The target is a toxin-activating lysine-acyltransferase from Enterobacteriaceae.

Target sequence: MSIQYWRKKDEQKAMQLGAISSVIARHPVYGHYPANWLGAWIFNALEHQQAYVHFRSGLPVGFMTWAFLQEETLARLIYSDYVLHWSEWSEGDYLWLVDFCMLEALPEPELIELLSTVFAGYRTVYWCSRQAASQTIYRLHIDRRRLATIDSKRFVELLGQPTHESAS

Starting binder sequence: MSDSSRRRWDRELLEDAYDLLAFFGFLPPPVAVNEDGDPEYDLAAVMTAAAAQLRERVLESDGSPETEEFALAYLDRIAEA

Here is the predicted structure of the unmutated complex.
Amino acid sequence: MSIQYWRKKDEQKAMQLGAISSVIARHPVYGHYPANWLGAWIFNALEHQQAYVHFRSGLPVGFMTWAFLQEETLARLIYSDYVLHWSEWSEGDYLWLVDFCMLEALPEPELIELLSTVFAGYRTVYWCSRQAASQTIYRLHIDRRRLATIDSKRFVELLGQPTHESAS
Amino acid sequence: MSDSSRRRWDRELLEDAYDLLAFFGFLPPPVAVNEDGDPEYDLAAVMTAAAAQLRERVLESDGSPETEEFALAYLDRIAEA
């Protein structure tokens, strides 16, 4: 077996994966996910450098991942059990919070400080629940601390998504 | 029933706690309606109201004591701000 050097970027990804895995192992919800979930939702975020590990007192206590989605990909994600392909994680203008996993809750001032720091230069972030069928898209204006709730059907219509039923 | 099986049943409670906006119909009054017709809310008010409502669901659940303790501590941390 030949020895291969990890590139410096591969070392950072490995360290972040270790910290994220440590958080997941201790989390009462994420800790029940199968190991191959990491391949679907974490590895590509790390490859794009779109992951943040939250530390307290030098220990990892949370993480989040995000994507920059274009309209067509967003529509698939909202209407189906779609898993993002690597190339889709950074294709568009919608800053979408993919996973948000904390062992300790962040009250509003701490949440805003984190989002303002990690997403410096961005004004809005979007999400919906991944664990349940979502009828609501959440849009947060970070600097205004203002949350909008948007009906998912109306949101997708504003994106201009063609429906699969019209194509079949 | 094993502790592992009970923790799987407890997952719905914890998913609700992490999705503070799952109770859309129980949101505080909006502070505005934007040009697209979407209601807008003060984020702190939403988080406080959602945490209080989810706390009631946790206290009424049949979840394990360990899961309830975790969820209550999580929700109470949000309310402290």
């Amino acid at each position: 077996m030949s020895i291969q050097y990890w590139r410096k970027k591969d070392e950072q990804k490995a360290m972040q994966l270790g910290a994220i895995s440590s958080v997941i192992a201790r989390h009462p919800v994420y800790g029940h996910y199968p190991a191959n979930w990491l391949g679907a939702w974490i590895f590509n975020a790390l490859e794009h450098q779109q992951a943040y590990v939250h530390f307290r007192s030098g220990l990892p206590v949370g993480f989040m991942t995000w994507a920059f989605l274009q309209e067509e990909t967003l529509a698939r994600l909202i209407y189906s059990d779609y898993v993002l392909h690597w190339s889709e994680w950074s294709e568009g203008d919608y800053l979408w919070l993919v996973d948000f996993c904390m062992l300790e809750a962040l009250p509003e001032p701490e949440l805003i400080e984190l989002l303002s720091t990690v997403f410096a230069g961005y004004r809005t972030v979007y999400w919906c629940s991944r664990q349940a069928a979502s009828q609501t898209i959440y849009r947060l204006h970070i600097d205004r601390r203002r949350l909008a709730t948007i009906d998912s059907k109306r949101f997708v219509e504003l994106l201009g998504q063609p429906t699969h039923e019209s194509a079949s | 029933m094993s502790d592992s099986s009970r923790r799987r049943w407890d997952r719905e409670l914890l998913e609700d706690a992490y999705d503070l906006l799952a109770f859309f119909g129980f949101l505080p009054p909006p502070v505005a309606v934007n040009e697209d017709g979407d209601p807008e809310y003060d984020l702190a008010a939403v988080m406080t109201a959602a945490a209080a409502q989810l706390r009631e669901r946790v206290l009424e659940s049949d979840g394990s004591p360990e899961t309830e303790e975790f969820a209550l501590a999580y929700l109470d941390r949000i309310a402290e701000a």

All structures and binding effects described here are predicted by computation, not measured in a laboratory.

## Mutant 1

The starting binder, the initial reference, receives L14→F and Y74→A. L14 in helix 1 contacts target P28 and V29, and Y74 in helix 3 contacts target M102, E104 and A105.

Computed binding goes down, and neither mutation is kept. F14 retains only P28, A74 grazes A105, and binder R77 loses target A105. Removing the aromatic ring probably weakens helix 3 packing, although F14 may contribute.

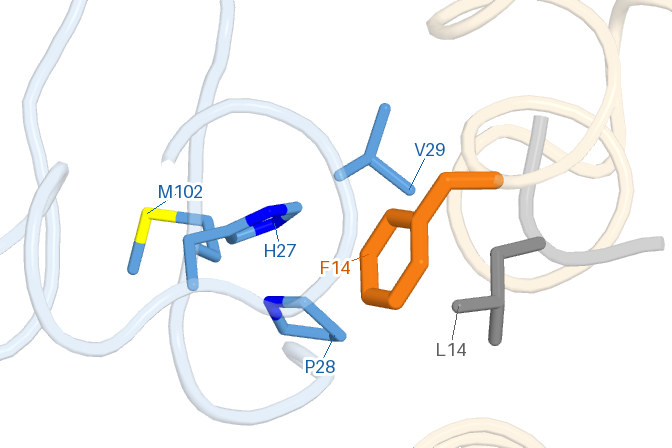
L14→F near target P28 and V29, with the old side chain gray, the new one orange and target residues blue. In every panel, a dashed line is a polar contact in that particular model; the text goes by what most predictions agree on, which may be fewer bonds.

## Mutant 2

L27→Y, D38→P, L43→F and R77→L are combined. Loop residue L27 grazes target T149, and L43 in helix 2 lies against target E108, I112, L140 and R145. D38 (strand 2) and R77 (helix 3) form salt bridges with target R154 and E110, respectively.

The mutant scores far below the reference and cannot be placed reliably on the target. Lost charge pairing or strand distortion by proline could be responsible.

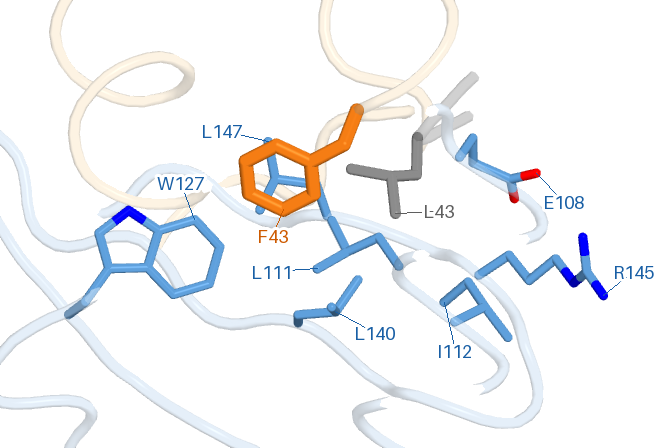
L43→F overlaid on the reference pose, near target L111, I112 and L140.

## Mutant 3

The mutations are Y18→M and F24→D. Y18 in helix 1 hydrogen-bonds to target H27, whereas loop residue F24 has no lasting contact.

Computed binding goes up, making this the reference. M18 rests against target H27 and P28, and D24 hydrogen-bonds to target T136 and Y138. A polar anchor for the loop is a plausible explanation, but neither mutation is tested alone.

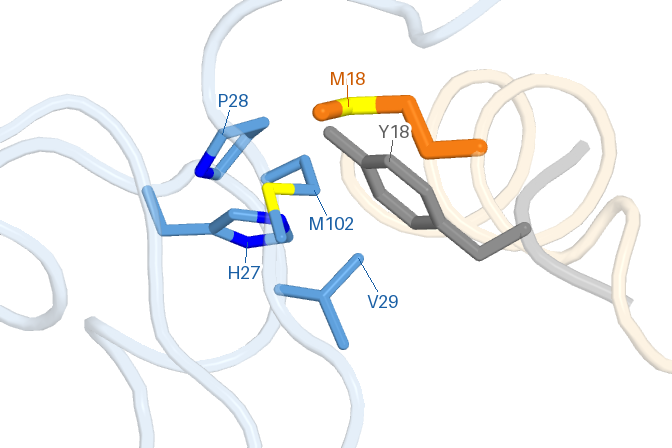
Y18→M beside target H27 and P28.

## Mutant 4

E40→L accompanies R77→H. E40 in strand 2 forms salt bridges with target R139 and R146. R77 pairs with target E110 but also lies near the like-charged target R56.

Computed binding drops steeply, so the reference stands. In a shifted pose, L40 keeps only target A148 and H77 keeps target A105 and P107. Losing the salt bridges apparently outweighs any relief from repulsion.

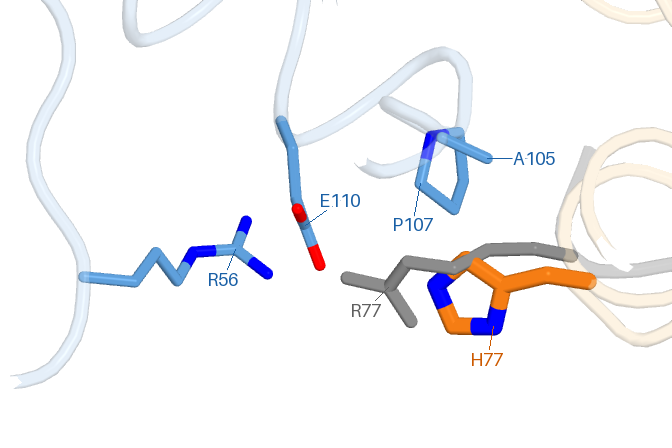
R77→H with target R56, A105, P107 and E110.

## Mutant 5

This mutant carries R11→Q and L21→F. R11 in helix 1 touches target H32. Loop residue L21 contacts target F100 and W127, its backbone hydrogen-bonding to the latter.

It scores level with the reference and is not retained. Q11 adds a hydrogen bond to H32, and F21 also reaches target L97 and L111, but these extra contacts bring no evident benefit.

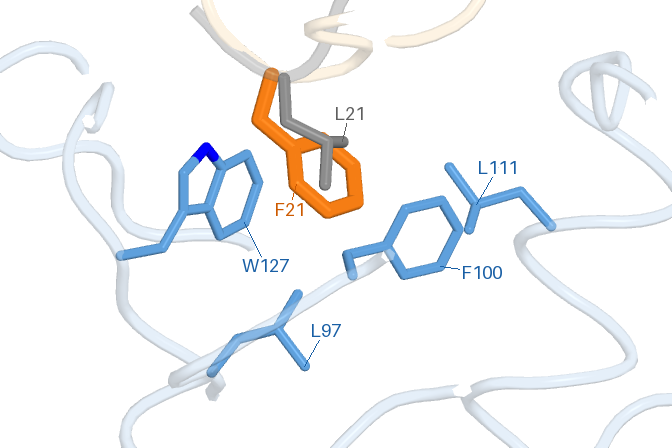
L21→F among target L97, F100, L111 and W127.

## Mutant 6

L21→F recurs, now with F70→L. L21 sits against target F100 and W127, while F70 in helix 3 only brushes target P28 and L103.

Computed binding is essentially unchanged, and the reference stays. F21 adds target L97, and L70 makes no lasting contact. This hydrophobic patch seems to accept a ring without needing one.

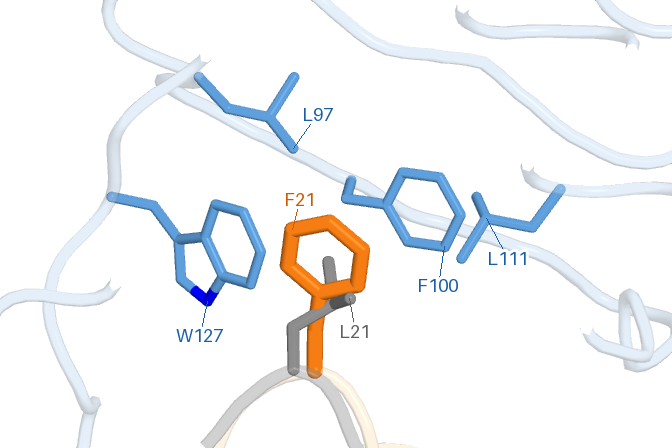
L21→F facing target L97, F100 and W127.

## Mutant 7

Y41→F is paired with I78→V. Y41 in strand 2 makes a backbone hydrogen bond with target L147 and touches target T149. I78 in helix 3 contacts target A105.

The mutant scores about the same as the reference and is set aside. F41 preserves both interactions, suggesting that the hydroxyl is dispensable, while the shorter V78 only skims A105.

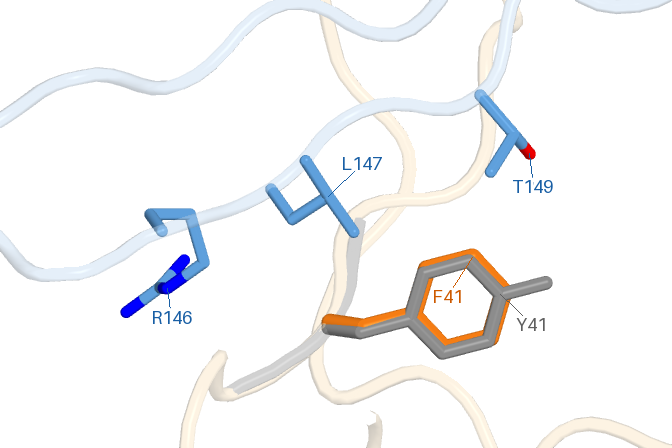
Y41→F alongside target L147 and T149.

## Mutant 8

The mutations are Y41→N and M47→R. Y41 lies along target L147 and T149, and M47 in helix 2 meets target P107, E108 and L111.

Computed binding falls sharply, with no dependable pose, and both are discarded. Asparagine may lack the needed packing surface, or arginine may suit the partly hydrophobic site poorly despite nearby E108.

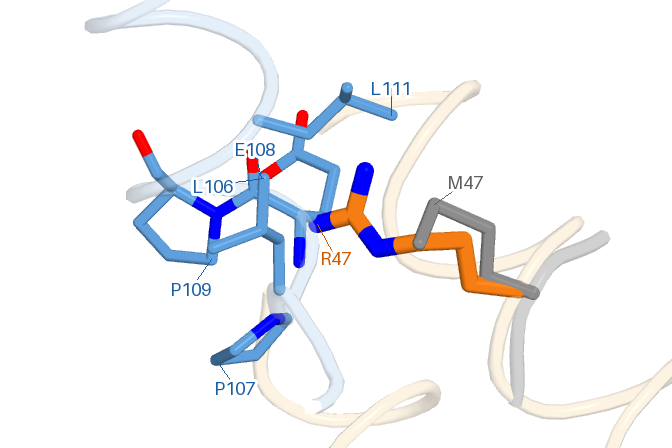
M47→R overlaid on the reference pose, near target P107, E108 and L111.

## Mutant 9

E40→L is combined with Y74→M. E40 bridges target R139 and R146, and Y74 rests on target E104 and A105.

The pair scores far below the reference, which is kept. The binder adopts a different pose, where L40 touches only target A148 and M74 has no stable partner. Both mutants containing L40 fare badly, implicating the lost charge without isolating it.

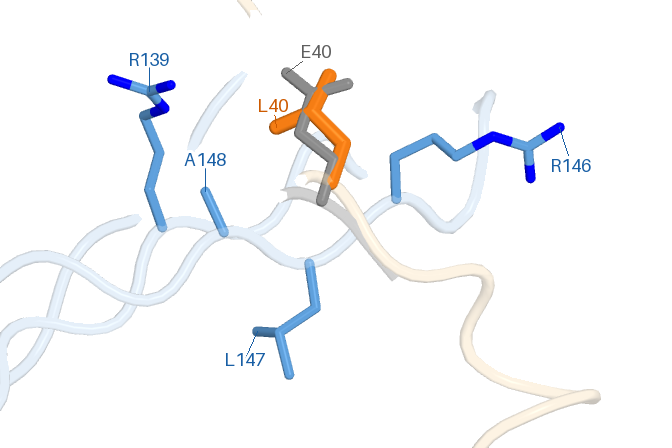
E40→L near target R139, R146 and A148.

## Mutant 10

L21→M and M47→Y alter the residues facing target F100 and W127, and target P107, E108 and L111, respectively.

Computed binding holds steady, and neither is carried forward. Both replacements reproduce the earlier contacts, suggesting some latitude for uncharged, largely hydrophobic side chains.

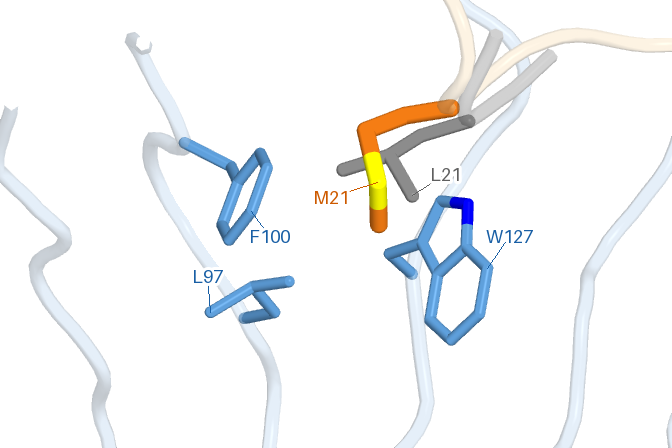
L21→M beside target F100 and W127.

## Mutant 11

L14→R, D24→N, V31→A and L43→A come together. L14 touches target P28, D24 hydrogen-bonds to target T136 and Y138, and V31 in strand 1 contacts target R146. L43 sits among target E108, I112, L140 and L147.

The result scores far below the reference, and no reliable pose emerges. Alanine at 43 may leave a hydrophobic pocket unfilled, though any of the mutations could contribute.

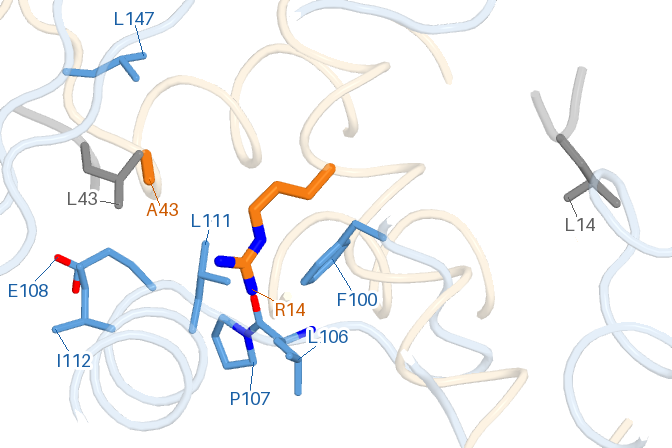
L43→A and L14→R overlaid on the reference pose, with target E108, L111, I112 and L147.

## Mutant 12

The mutations are F23→I, E40→Q, F70→E and I78→V. Loop residue F23 contacts target Y138 and L147, and E40 pairs with target R139 and R146. F70 brushes target P28 and L103, and I78 touches target A105.

A large fall in computed binding leaves the reference in place. The pose shifts, I23 and E70 lack stable contacts, and Q40 and V78 make only glancing ones. Helix 1 also loses packing on target P28 and V29. The missing ring at 23 and charge at 40 are plausible causes.

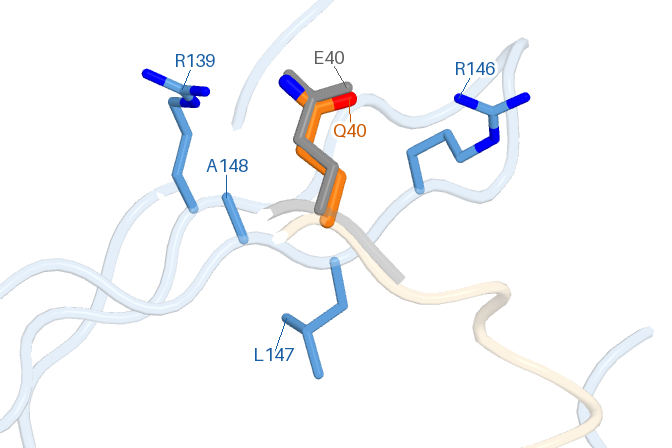
E40→Q near target R139 and R146.

## Mutant 13

E12→Q and E15→G both lie in helix 1. E12 has no persistent target contact, and E15 touches target V29.

This mutant scores above the reference and replaces it. Q12 remains unengaged, G15 skims target P28 and V29, and binder D24 loses its hydrogen bond to target T136. The contacts do not explain the gain.

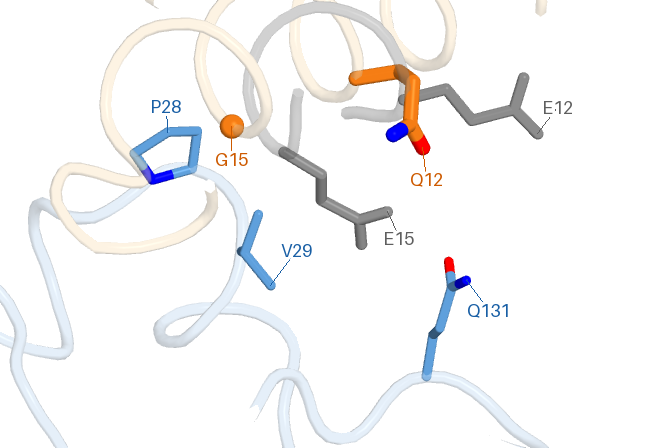
E15→G and E12→Q with target P28, V29 and Q131.

## Mutant 14

M18→T accompanies M47→W. M18 now contacts target P28 and L103, and M47 contacts target P107, E108 and L111.

Computed binding goes down markedly, and both are dropped. T18 exchanges its packing for a hydrogen bond to target H27, while W47 adds one to the backbone of target L106. Nearby, binder L21 loses its hydrogen bond to target W127, and binder F23 its packing against target Y138. The new bonds apparently cannot compensate for the disturbed loop.

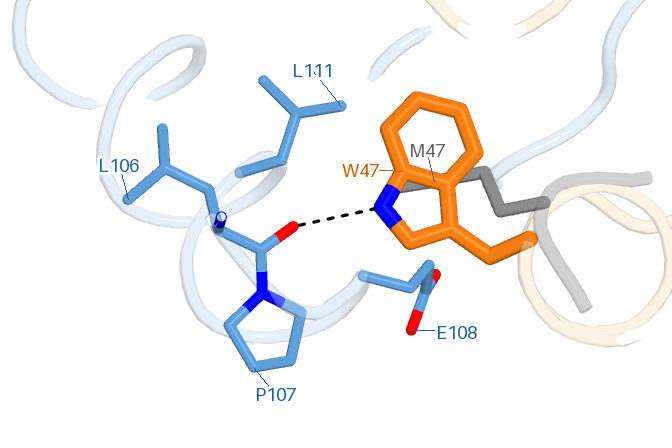
M47→W with target L106, P107, E108 and L111.

## Mutant 15

This mutant carries L20→M and Y74→H. Loop residue L20 contacts target F100, M102 and L106. Y74 lies on target E104 and A105 and hydrogen-bonds to the backbone of target M102.

It scores far below the reference and is discarded. The pose shifts, M20 disengages, and H74 keeps the packing but loses the hydrogen bond, perhaps because histidine has a shorter reach.

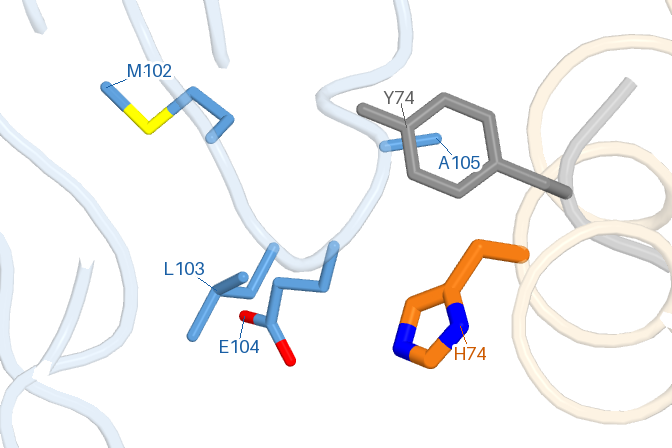
Y74→H beside target M102, E104 and A105.

## Mutant 16

S4→E, L20→S, L43→F and A44→Q are combined. S4 in helix 1 has no stable contact, and L20 touches target F100, M102 and L106. In helix 2, L43 meets target E108, I112 and L140, and A44 meets E108.

Computed binding rises, and the mutant becomes the reference. F43 keeps its backbone hydrogen bond to target R145 and extends its packing to target L111, W127, R145 and L147. E4 remains unengaged, S20 grazes F100, and Q44 retains E108. Fuller occupation of the pocket may explain the gain, but F43 is never tested alone and also occurs in the poorly scoring mutant 2.

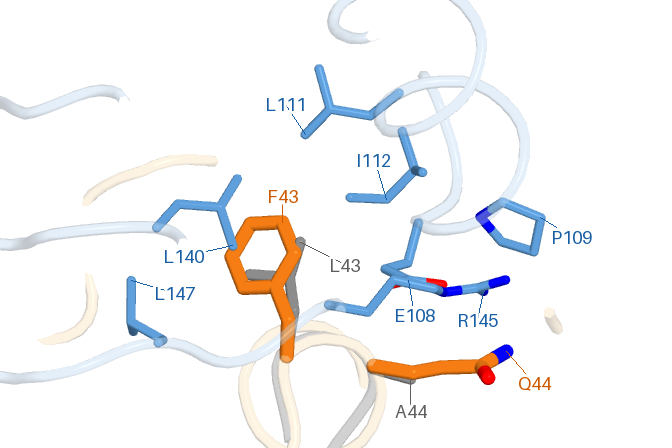
L43→F and A44→Q among target E108, L111, I112, L140 and L147.

## Final design and target preferences

Mutant 16 is the best design, with computed binding far above that of the start. It carries S4→E, E12→Q, E15→G, Y18→M, L20→S, F24→D, L43→F and A44→Q.

Final sequence: MSDESRRRWDRQLLGDAMDSLAFDGFLPPPVAVNEDGDPEYDFQAVMTAAAAQLRERVLESDGSPETEEFALAYLDRIAEA

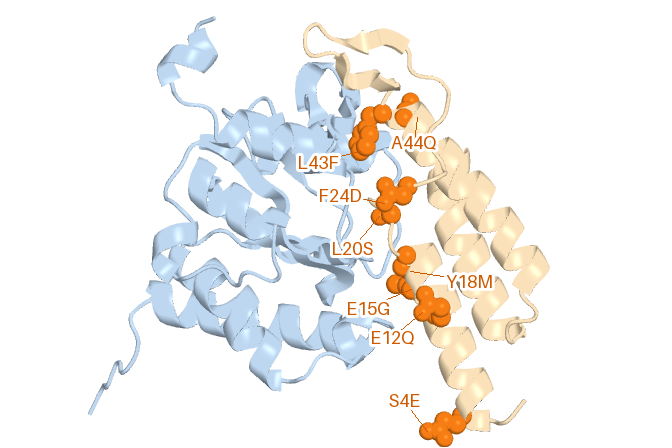
The final complex, with the target pale blue, the binder pale orange and side chains that differ from the start as orange spheres.

Because mutations always occur in groups, preferences at single positions are inferences. The predictions favor backbone pairing of binder P39, Y41 and F43 with target T149, L147 and R145, supported by a ring at 41 and a large hydrophobic residue at 43. They also favor complementary charges: binder D38 against target R154, E40 against target R139 and R146, and R77 against target E110.

Elsewhere on the binder, they favor methionine at 18, a hydrophobic residue at 21, F23 and D24 beside target Y138, methionine or tyrosine at 47, and tyrosine at 74. They argue against neutralizing E40, shrinking 43 to alanine, replacing Y74 with smaller residues, or placing arginine or tryptophan at 47.